Side-chain edits to an antibody Fv modeled against a DUF4237 domain-containing protein

The starting design is an antibody Fv that sits across loops and strands of a DUF4237 domain-containing protein from Nakamurella antarctica. All complexes are computed models, and the binding outcomes drawn from them are predictions, not measurements.

Target sequence: MFMFRKTKTSSSQFDRLGEDTGRFFYPKGEQLRMRSLPPDAASRPYRTYESTDAPLPEGYSLAQSVIAPWFAQPGGGTQFMVIGPEGYEAQILDLIDAGYLRHV

Starting design: VH: EVQLVESGGGLVQPGGSLRLSCAASGFTSFPYIDHWVRQAPGKGLEWVAGILSEEGWTYYADSVKGRFTISADTSKNTAYLQMNSLRAEDTAVYYCARQNFIGNSGMEYWGQGTLVTVSS VL: DIQMTQSPSSLSASVGDRVTITCRASQDILKTLAWYQQKPGKAPKLLISWASSLQSGVPSRFSGSGSGTDFTLTISSLQPEDFATYYCQQSYTESWTFGQGTKVEIK

Structure prediction before any mutation:
């Protein structure tokens, strides 16, 4: 398994199928089959983001990993995950509120 | 030390309902998929349901769809299995199990199980 | 649902024997295959994930191989603590399935 904790990513633009209350986001335009999403993913809101020069909020980091096969999809894409302070269920919304990410 | 503890098992009549709980402790805030797996007396393992609570994704075996509901309360680090319309063939030891969403193709952590007996 | 068929259903072996258990999936599951050991009255223990990745603390005499539909668990030199039931399990689809189990007994 291959995971990094970073204050900056290799991409500056991101997207997801789902609300800002989730924890996972992807390099913008990554093929859906590489994300191993459930069949109903296409019915979810499409959100796009870009990173800014603002720092991550205190106690936050990002994990990056390679997506495993699931839902009869091959995976193999990149995912980013919001990690907050110990015991806190961090959300993408927290990064938006802090100014690290913004909607585009 | 990580631990999963099931509770809520017991004796119930056919058609009845029961709610199982799986309390997790010692885990980091990393994403896990919580699973229920059952084993009828003298039989093999049968996967029942799973939940990725961070995304609200739930999954069920065909044998329990429409009768069982998996849920989680992340603030309590607890998963639940609501079992309705119980049948004799639902009699089993029910294990909760946790999968590290990123790292494993299987369930790394298991509780010791809780017995559900559906007696006609 | 993907059906997982283990072979054999049971076997008898002596300490020191090489033991091979196979698992066949009804369709291609890539490498999304796990192996578990279960002793009577105990919860299952994960031995191998991703078809061949040995879990921490599992003795090196255990190994897994395969991809696609055919998978193998091998115990290179059976030890007294290895007498147990072994299960394979696929995680490729949304509905996870176990094989029926292989019981390894003392000869």
């Amino acid at each position: 398994m291959f995971m990094f904790r970073k204050t900056k990513t290799s991409s500056s633009q991101f997207d997801r199928l789902g609300e800002d209350t989730g924890r996972f986001f992807y390099p913008k335009g990554e093929q859906l089959r590489m994300r191993s999403l459930p069949p109903d993913a296409a019915s979810r809101p499409y959100r796009t983001y870009e990173s800014t020069d603002a720092p991550l909020p205190e106690g936050y980091s990002l994990a990056q990993s390679v997506i495993a096969p699931w839902f009869a999809q091959p995976g193999g894409g990149t995912q980013f995950m919001v990690i907050g302070p110990e015991g806190y269920e961090a959300q993408i919304l927290d990064l938006i509120d802090a100014g690290y990410l913004r909607h585009v | 030390e990580v631990q999963l503890v099931e509770s809520g098992g017991g004796l119930v009549q056919p058609g009845g309902s029961l709610r199982l709980s799986c309390a997790a402790s010692g885990f980091t805030s990393f994403p896990y998929i919580d699973h229920w797996v059952r084993q009828a007396p003298g039989k093999g393992l049968e996967w029942v349901a799973g939940i990725l609570s961070e995304e609200g994704w739930t999954y069920y075996a065909d044998s329990v769809k429409g009768r069982f509901t998996i849920s989680a309360d992340t603030s309590k680090n607890t998963a639940y299995l609501q079992m309705n319309s119980l049948r004799a063939e639902d009699t089993a030891v029910y294990y909760c199990a946790r999968q590290n969403f990123i790292g494993n193709s299987g369930m790394e952590y298991w509780g010791q199980g809780t017995l559900v007996t559906v007696s006609s | 649902d993907i059906q997982m068929t283990q072979s054999p259903s049971s076997l008898s072996a002596s300490v020191g024997d090489r033991v091979t258990i196979t698992c066949r999936a009804s369709q291609d599951i890539l490498k999304t295959l796990a192996w578990y050991q279960q002793k009577p009255g105990k919860a299952p223990k994960l031995l191998i994930s991703w078809a061949s990745s040995l879990q921490s603390g599992v003795p090196s005499r255990f190994s897994g191989s395969g991809s696609g539909t055919d998978f193998t668990l091998t115990i290179s030199s059976l030890q007294p603590e290895d007498f147990a039931t072994y299960y394979c399990q696929q995680s490729y689809t949304e509905s996870w399935t176990f094989g029926q189990g292989t019981k390894v007994e003392i000869k």

Binder residues carry the prefix H: (heavy chain) or L: (light chain), and target residues carry none. Numbering is sequential along each chain and follows no antibody scheme.

In CDR-H2, H:Glu54 and H:Glu55 form salt bridges with Arg23 and Arg16, respectively, while H:Trp57 and H:Tyr59 lie against Trp70 and Phe71. CDR-H1 and CDR-H3 cover Phe24, Trp70 and Met81. The light chain meets the target loop from Pro69 to Ala72.

1. H:S29A/H:F101L makes predicted binding much weaker. In the starting design, the H:Ser29 backbone hydrogen-bonds to Arg23, and H:Phe101 rests against Phe24 and Trp70. Leucine may fit these aromatic neighbors less well, but the mutant cannot be placed reliably, and neither edit is tested alone.

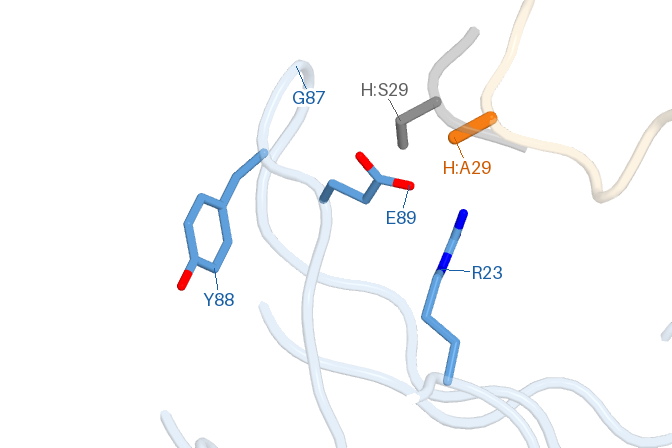
H:S29A is shown near Arg23 and Glu89, with the old side chain gray, the new one orange and target residues blue. The close-ups each come from a single predicted structure, whose polar contacts are dashed; a bond that most other predictions lack is treated as absent in the text.

2. H:G103N/L:Y92S is predicted to destabilize the complex greatly. H:Gly103 has no stable target contact, whereas L:Tyr92 lies against Pro69 and Ala72 and pairs its backbone with those of Phe71 and Ala72. Removing the ring plausibly loosens the hold on this loop, although the mutant's binding geometry is uncertain.

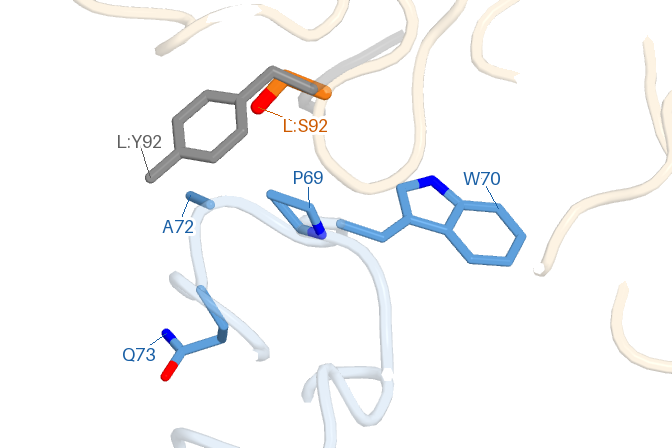
L:Y92S is superimposed on the earlier design's pose, beside Pro69, Trp70 and Ala72.

3. With H:W57G/L:S91D, predicted binding is far weaker. H:Trp57 spans Leu37, Pro38, Trp70 and Phe71, while L:Ser91 only grazes Pro69 and Trp70. No dependable pose emerges, but stripping away a large ring and placing a charge beside nonpolar residues could both be costly.

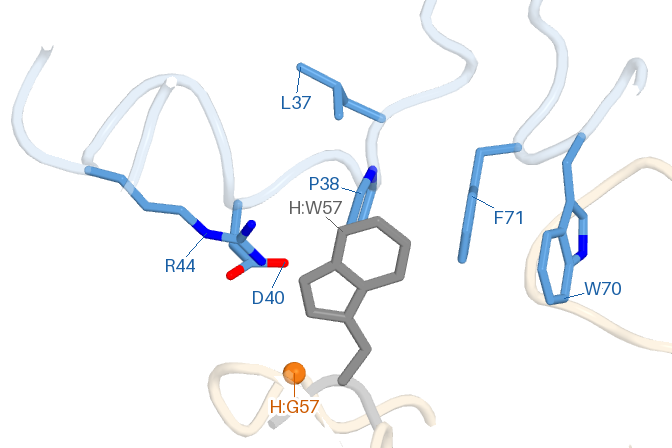
H:W57G is shown with Leu37, Pro38, Trp70 and Phe71.

4. H:S29K/L:L30E sharply weakens predicted binding, so the starting design remains the best design so far. The original residues supply a backbone hydrogen bond to Arg23 and nonpolar contact with Pro69. Lysine might repel the arginine and glutamate might suit the proline poorly, but the model is too uncertain to show either.

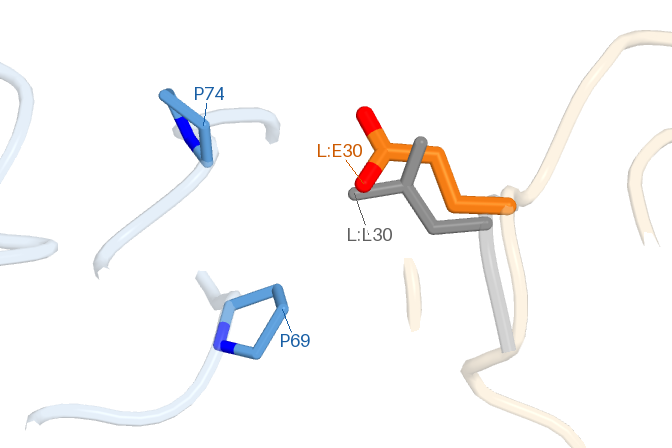
L:L30E is overlaid on the earlier design's pose, near Pro69 and Pro74.

5. H:F101Y/L:E94Y is predicted to stabilize the complex. H:Tyr101 keeps the ring contacts with Phe24 and Trp70 and adds a hydrogen bond to Gln79. L:Tyr94 retains Phe71 and reaches Pro39, a nonpolar pair that probably suits a ring better than a carboxylate. H:Ile102 also gains contact with Met3 and Phe4. Both edits are carried forward, with their separate contributions unresolved.

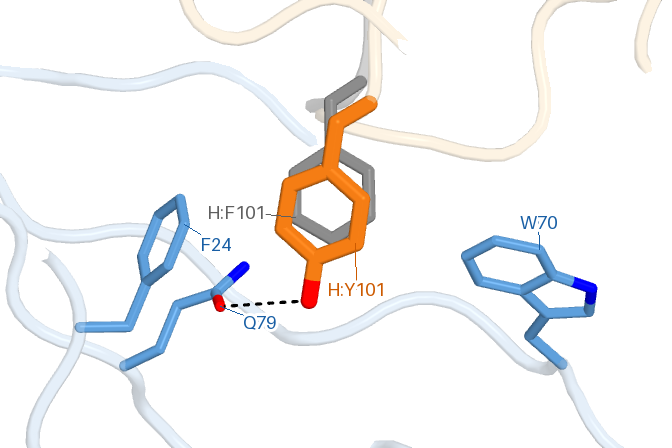
H:F101Y is shown with Phe24, Trp70 and Gln79.

6. For H:I33V/H:E54D/L:Y92F, predicted binding is stronger than for mutant 5. H:Val33 still touches Trp70, and L:Phe92 preserves the packing and backbone pairing of the tyrosine. The shorter H:Asp54 keeps the Arg23 salt bridge without lying close to Glu89, so reduced charge repulsion is a plausible contributor. All three edits enter the best design so far.

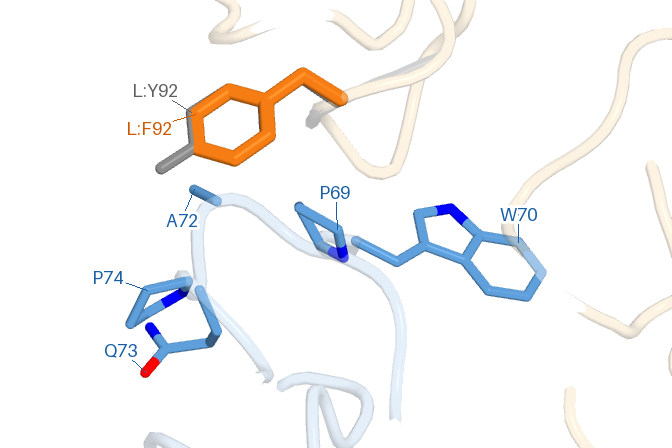
L:Y92F appears beside Pro69, Trp70, Ala72 and Gln73.

7. H:I102L/H:G103T/L:F92Y leaves predicted binding essentially unchanged. H:Leu102 trades contacts with Phe2 and Phe4 for Met3, Phe24 and Met81, and H:Thr103 only brushes Met1 and Ala68. L:Tyr92 regains a hydrogen bond to the Ala72 backbone, without net benefit in this combination. The edits are not kept.

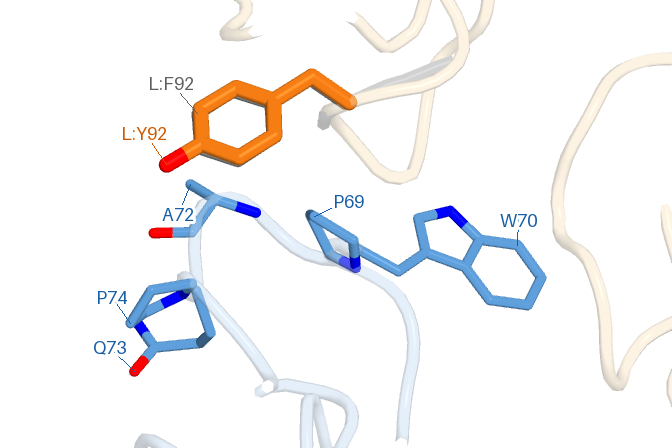
L:F92Y appears beside Pro69, Trp70, Ala72 and Gln73.

8. H:Y101A/H:N104Y is predicted to destabilize the complex severely. H:Ala101 scarcely reaches Phe24 and gives up Trp70 and Gln79. H:Tyr104 replaces a hydrogen bond to the Pro69 backbone with packing against Ala68 and Pro69, while H:Ile102 gains Phe24 and Met81. The added contacts apparently cannot offset the losses, of which the ring at H:101 may be the greatest.

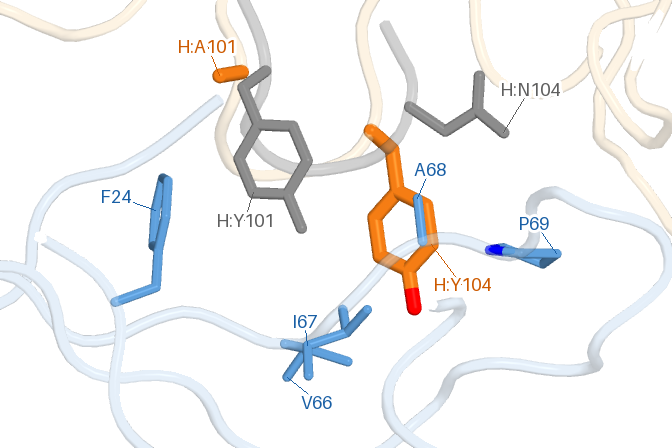
H:Y101A/H:N104Y is shown near Phe24, Ala68 and Pro69, with the old binder superimposed on the new pose.

9. H:D54E/L:T32V/L:Y94P gives much weaker predicted binding. H:Glu54 holds Arg23 but again brings its charge near Glu89. L:Val32 touches Trp70 as well as Pro69, and L:Pro94 retains Phe71. Elsewhere, H:Tyr59 and L:Thr93 lose their interactions with Trp70, and H:Asn104 loses its bond to Pro69. Renewed repulsion and a CDR-L3 backbone constrained by proline are both possible causes.

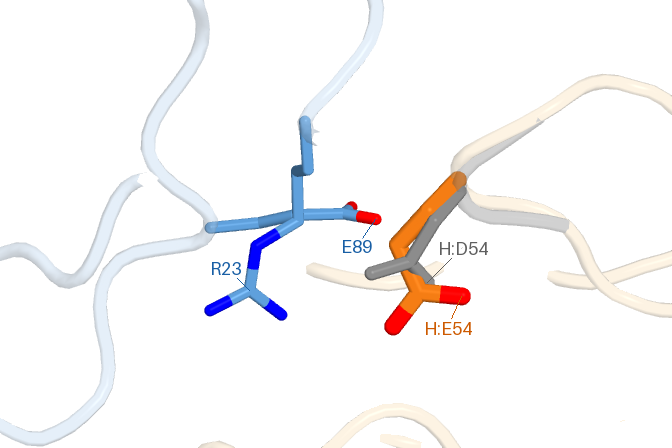
H:D54E is shown with Arg23 and Glu89.

10. With H:P31Y/H:D54N/H:N104L, predicted binding is weaker. H:Tyr31 keeps Met81 and hydrogen-bonds to Arg23 but leaves Phe24. Neutral H:Asn54 forfeits the Arg23 salt bridge and rests against Glu89, while H:Leu104 exchanges the Pro69 hydrogen bond for contact with Phe2. H:Ser29 also loses its bond to Arg23, so a poorer grip on this arginine may contribute.

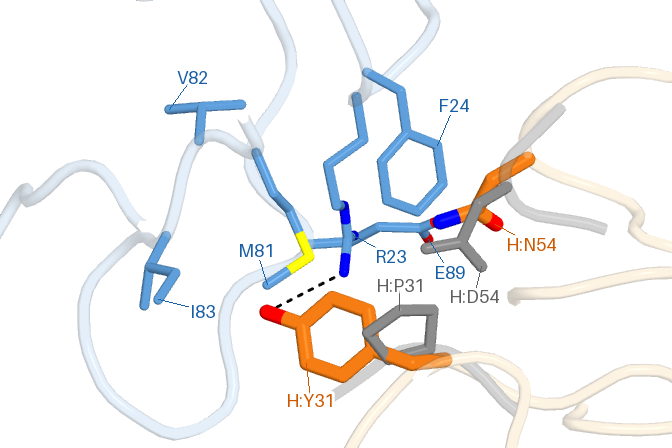
H:P31Y/H:D54N is shown with Arg23, Phe24, Met81 and Glu89.

11. H:F30L/H:V33S/H:D54N is predicted to destabilize the complex greatly. H:Leu30 loses Met81, H:Ser33 hardly reaches Trp70, and H:Asn54 touches Arg23 without a salt bridge. Hydrogen bonds to Glu89, Gln79 and Pro69 also disappear. The decline probably reflects lost nonpolar packing together with lost charge pairing.

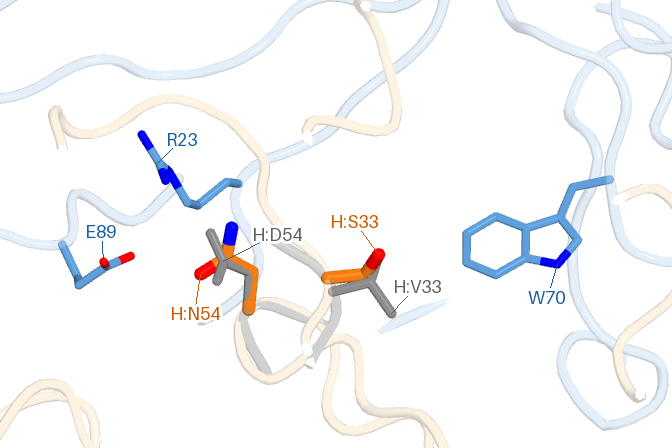
H:V33S/H:D54N is shown with Arg23, Trp70 and Glu89.

12. For H:Y59T/L:T93E, predicted binding is about the same, and mutant 6 remains the best design so far. H:Thr59 keeps Phe71 but not Trp70, and L:Glu93 skims the target loop without the former backbone bond to Trp70. Hydrogen bonds from H:Tyr101 to Gln79 and from H:Asn104 to Pro69 are also lost, suggesting that these interactions are dispensable here.

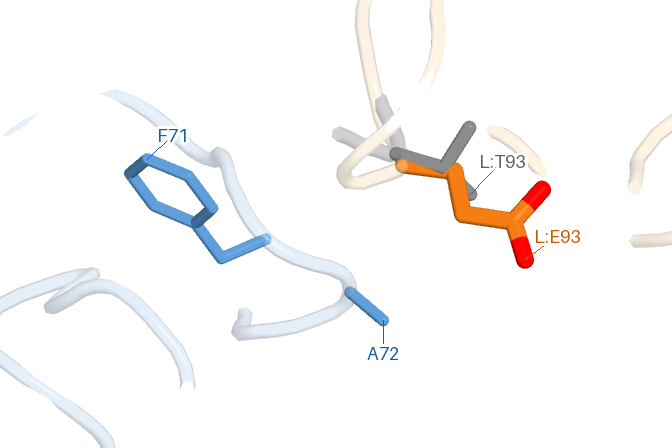
L:T93E appears beside Phe71 and Ala72.

13. H:P31F/H:E55K makes predicted binding far weaker. H:Pro31 fits against Phe24 and Met81, while H:Glu55 pairs with Arg16 and hydrogen-bonds to the backbone of Arg23 and Phe24. Reversing this charge would be expected to repel Arg16, and phenylalanine may crowd the proline's site, but the mutant has no trustworthy pose to confirm either.

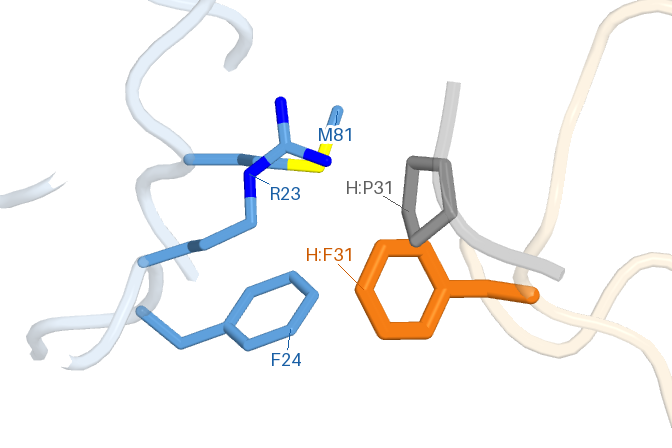
H:P31F is shown with Arg23, Phe24 and Met81.

14. H:G103T/L:W96F is predicted to stabilize the complex, and both edits are kept. Their own contacts do not explain the gain: H:Thr103 only grazes Ala68, as glycine does, and L:Phe96 still meets Trp70. Elsewhere, H:Gln99 gains packing and H:Tyr101 a backbone hydrogen bond with Trp70, and H:Ile102 reaches Phe24. Meanwhile, H:Phe30 loses Met81, H:Tyr59 loses Trp70 and H:Tyr101 loses its Gln79 bond. Together, the edits may let CDR-H3 settle more closely around Trp70.

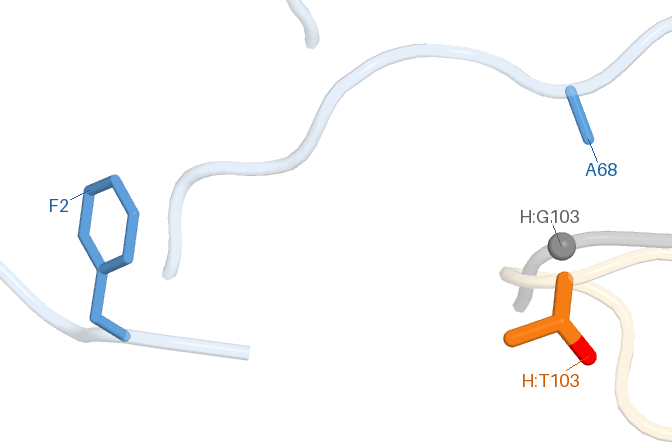
H:G103T is shown with Phe2 and Ala68.

15. With H:S29N/H:I102R, predicted binding is much weaker than for mutant 14. H:Asn29 bonds to the backbone of Pro85 and Tyr88, giving up the link to Arg23. H:Arg102 abandons Met1 and Phe24 for hydrogen bonds to Gln79 and the backbone of Arg35 and Ser36. Although L:Thr93 regains its bond to Trp70, H:Gln99, H:Tyr101 and H:Asn104 each lose an interaction with that residue, which may outweigh the new polar contacts.

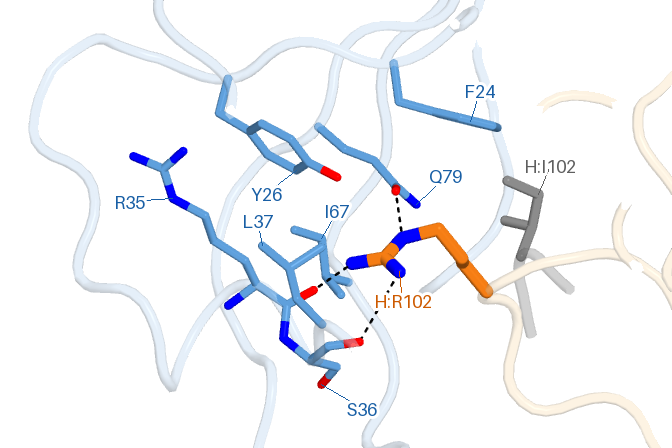
H:I102R is shown with Phe24, Arg35, Ser36 and Gln79.

The best design overall is mutant 14, which carries H:I33V/H:E54D/H:F101Y/H:G103T and L:Y92F/L:E94Y/L:W96F. Its predicted binding is far stronger than that of the starting design, and its interface is modeled with confidence.

Final design: VH: EVQLVESGGGLVQPGGSLRLSCAASGFTSFPYVDHWVRQAPGKGLEWVAGILSDEGWTYYADSVKGRFTISADTSKNTAYLQMNSLRAEDTAVYYCARQNYITNSGMEYWGQGTLVTVSS VL: DIQMTQSPSSLSASVGDRVTITCRASQDILKTLAWYQQKPGKAPKLLISWASSLQSGVPSRFSGSGSGTDFTLTISSLQPEDFATYYCQQSFTYSFTFGQGTKVEIK

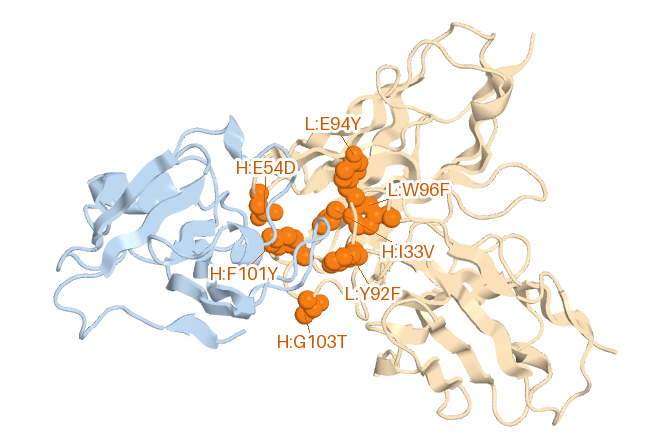
The final complex is shown with the target pale blue, the binder pale orange and side chains that differ from the start as orange spheres.

Because every mutant combines edits, preferences at single positions are inferences. The predictions favor a binder that covers Phe24 and the Pro69 to Ala72 loop, especially Trp70, with nonpolar surface. Aromatic side chains at H:57, H:101, L:92, L:94 and L:96 supply much of it, supported by proline at H:31 and aliphatic residues at H:33, H:102 and L:30. Either phenylalanine or tyrosine appears acceptable at L:92. The predictions also favor acids facing the target's arginines: glutamate at H:55 for Arg16, and aspartate at H:54, which reaches Arg23 while keeping its distance from Glu89.

H:59 and L:93 appear more tolerant of change. The predictions disfavor combinations that remove the rings at H:57, H:101 or L:92, neutralize H:54, reverse the charge at H:55, or put charges at nonpolar contacts such as L:30 and H:102, even where new hydrogen bonds form.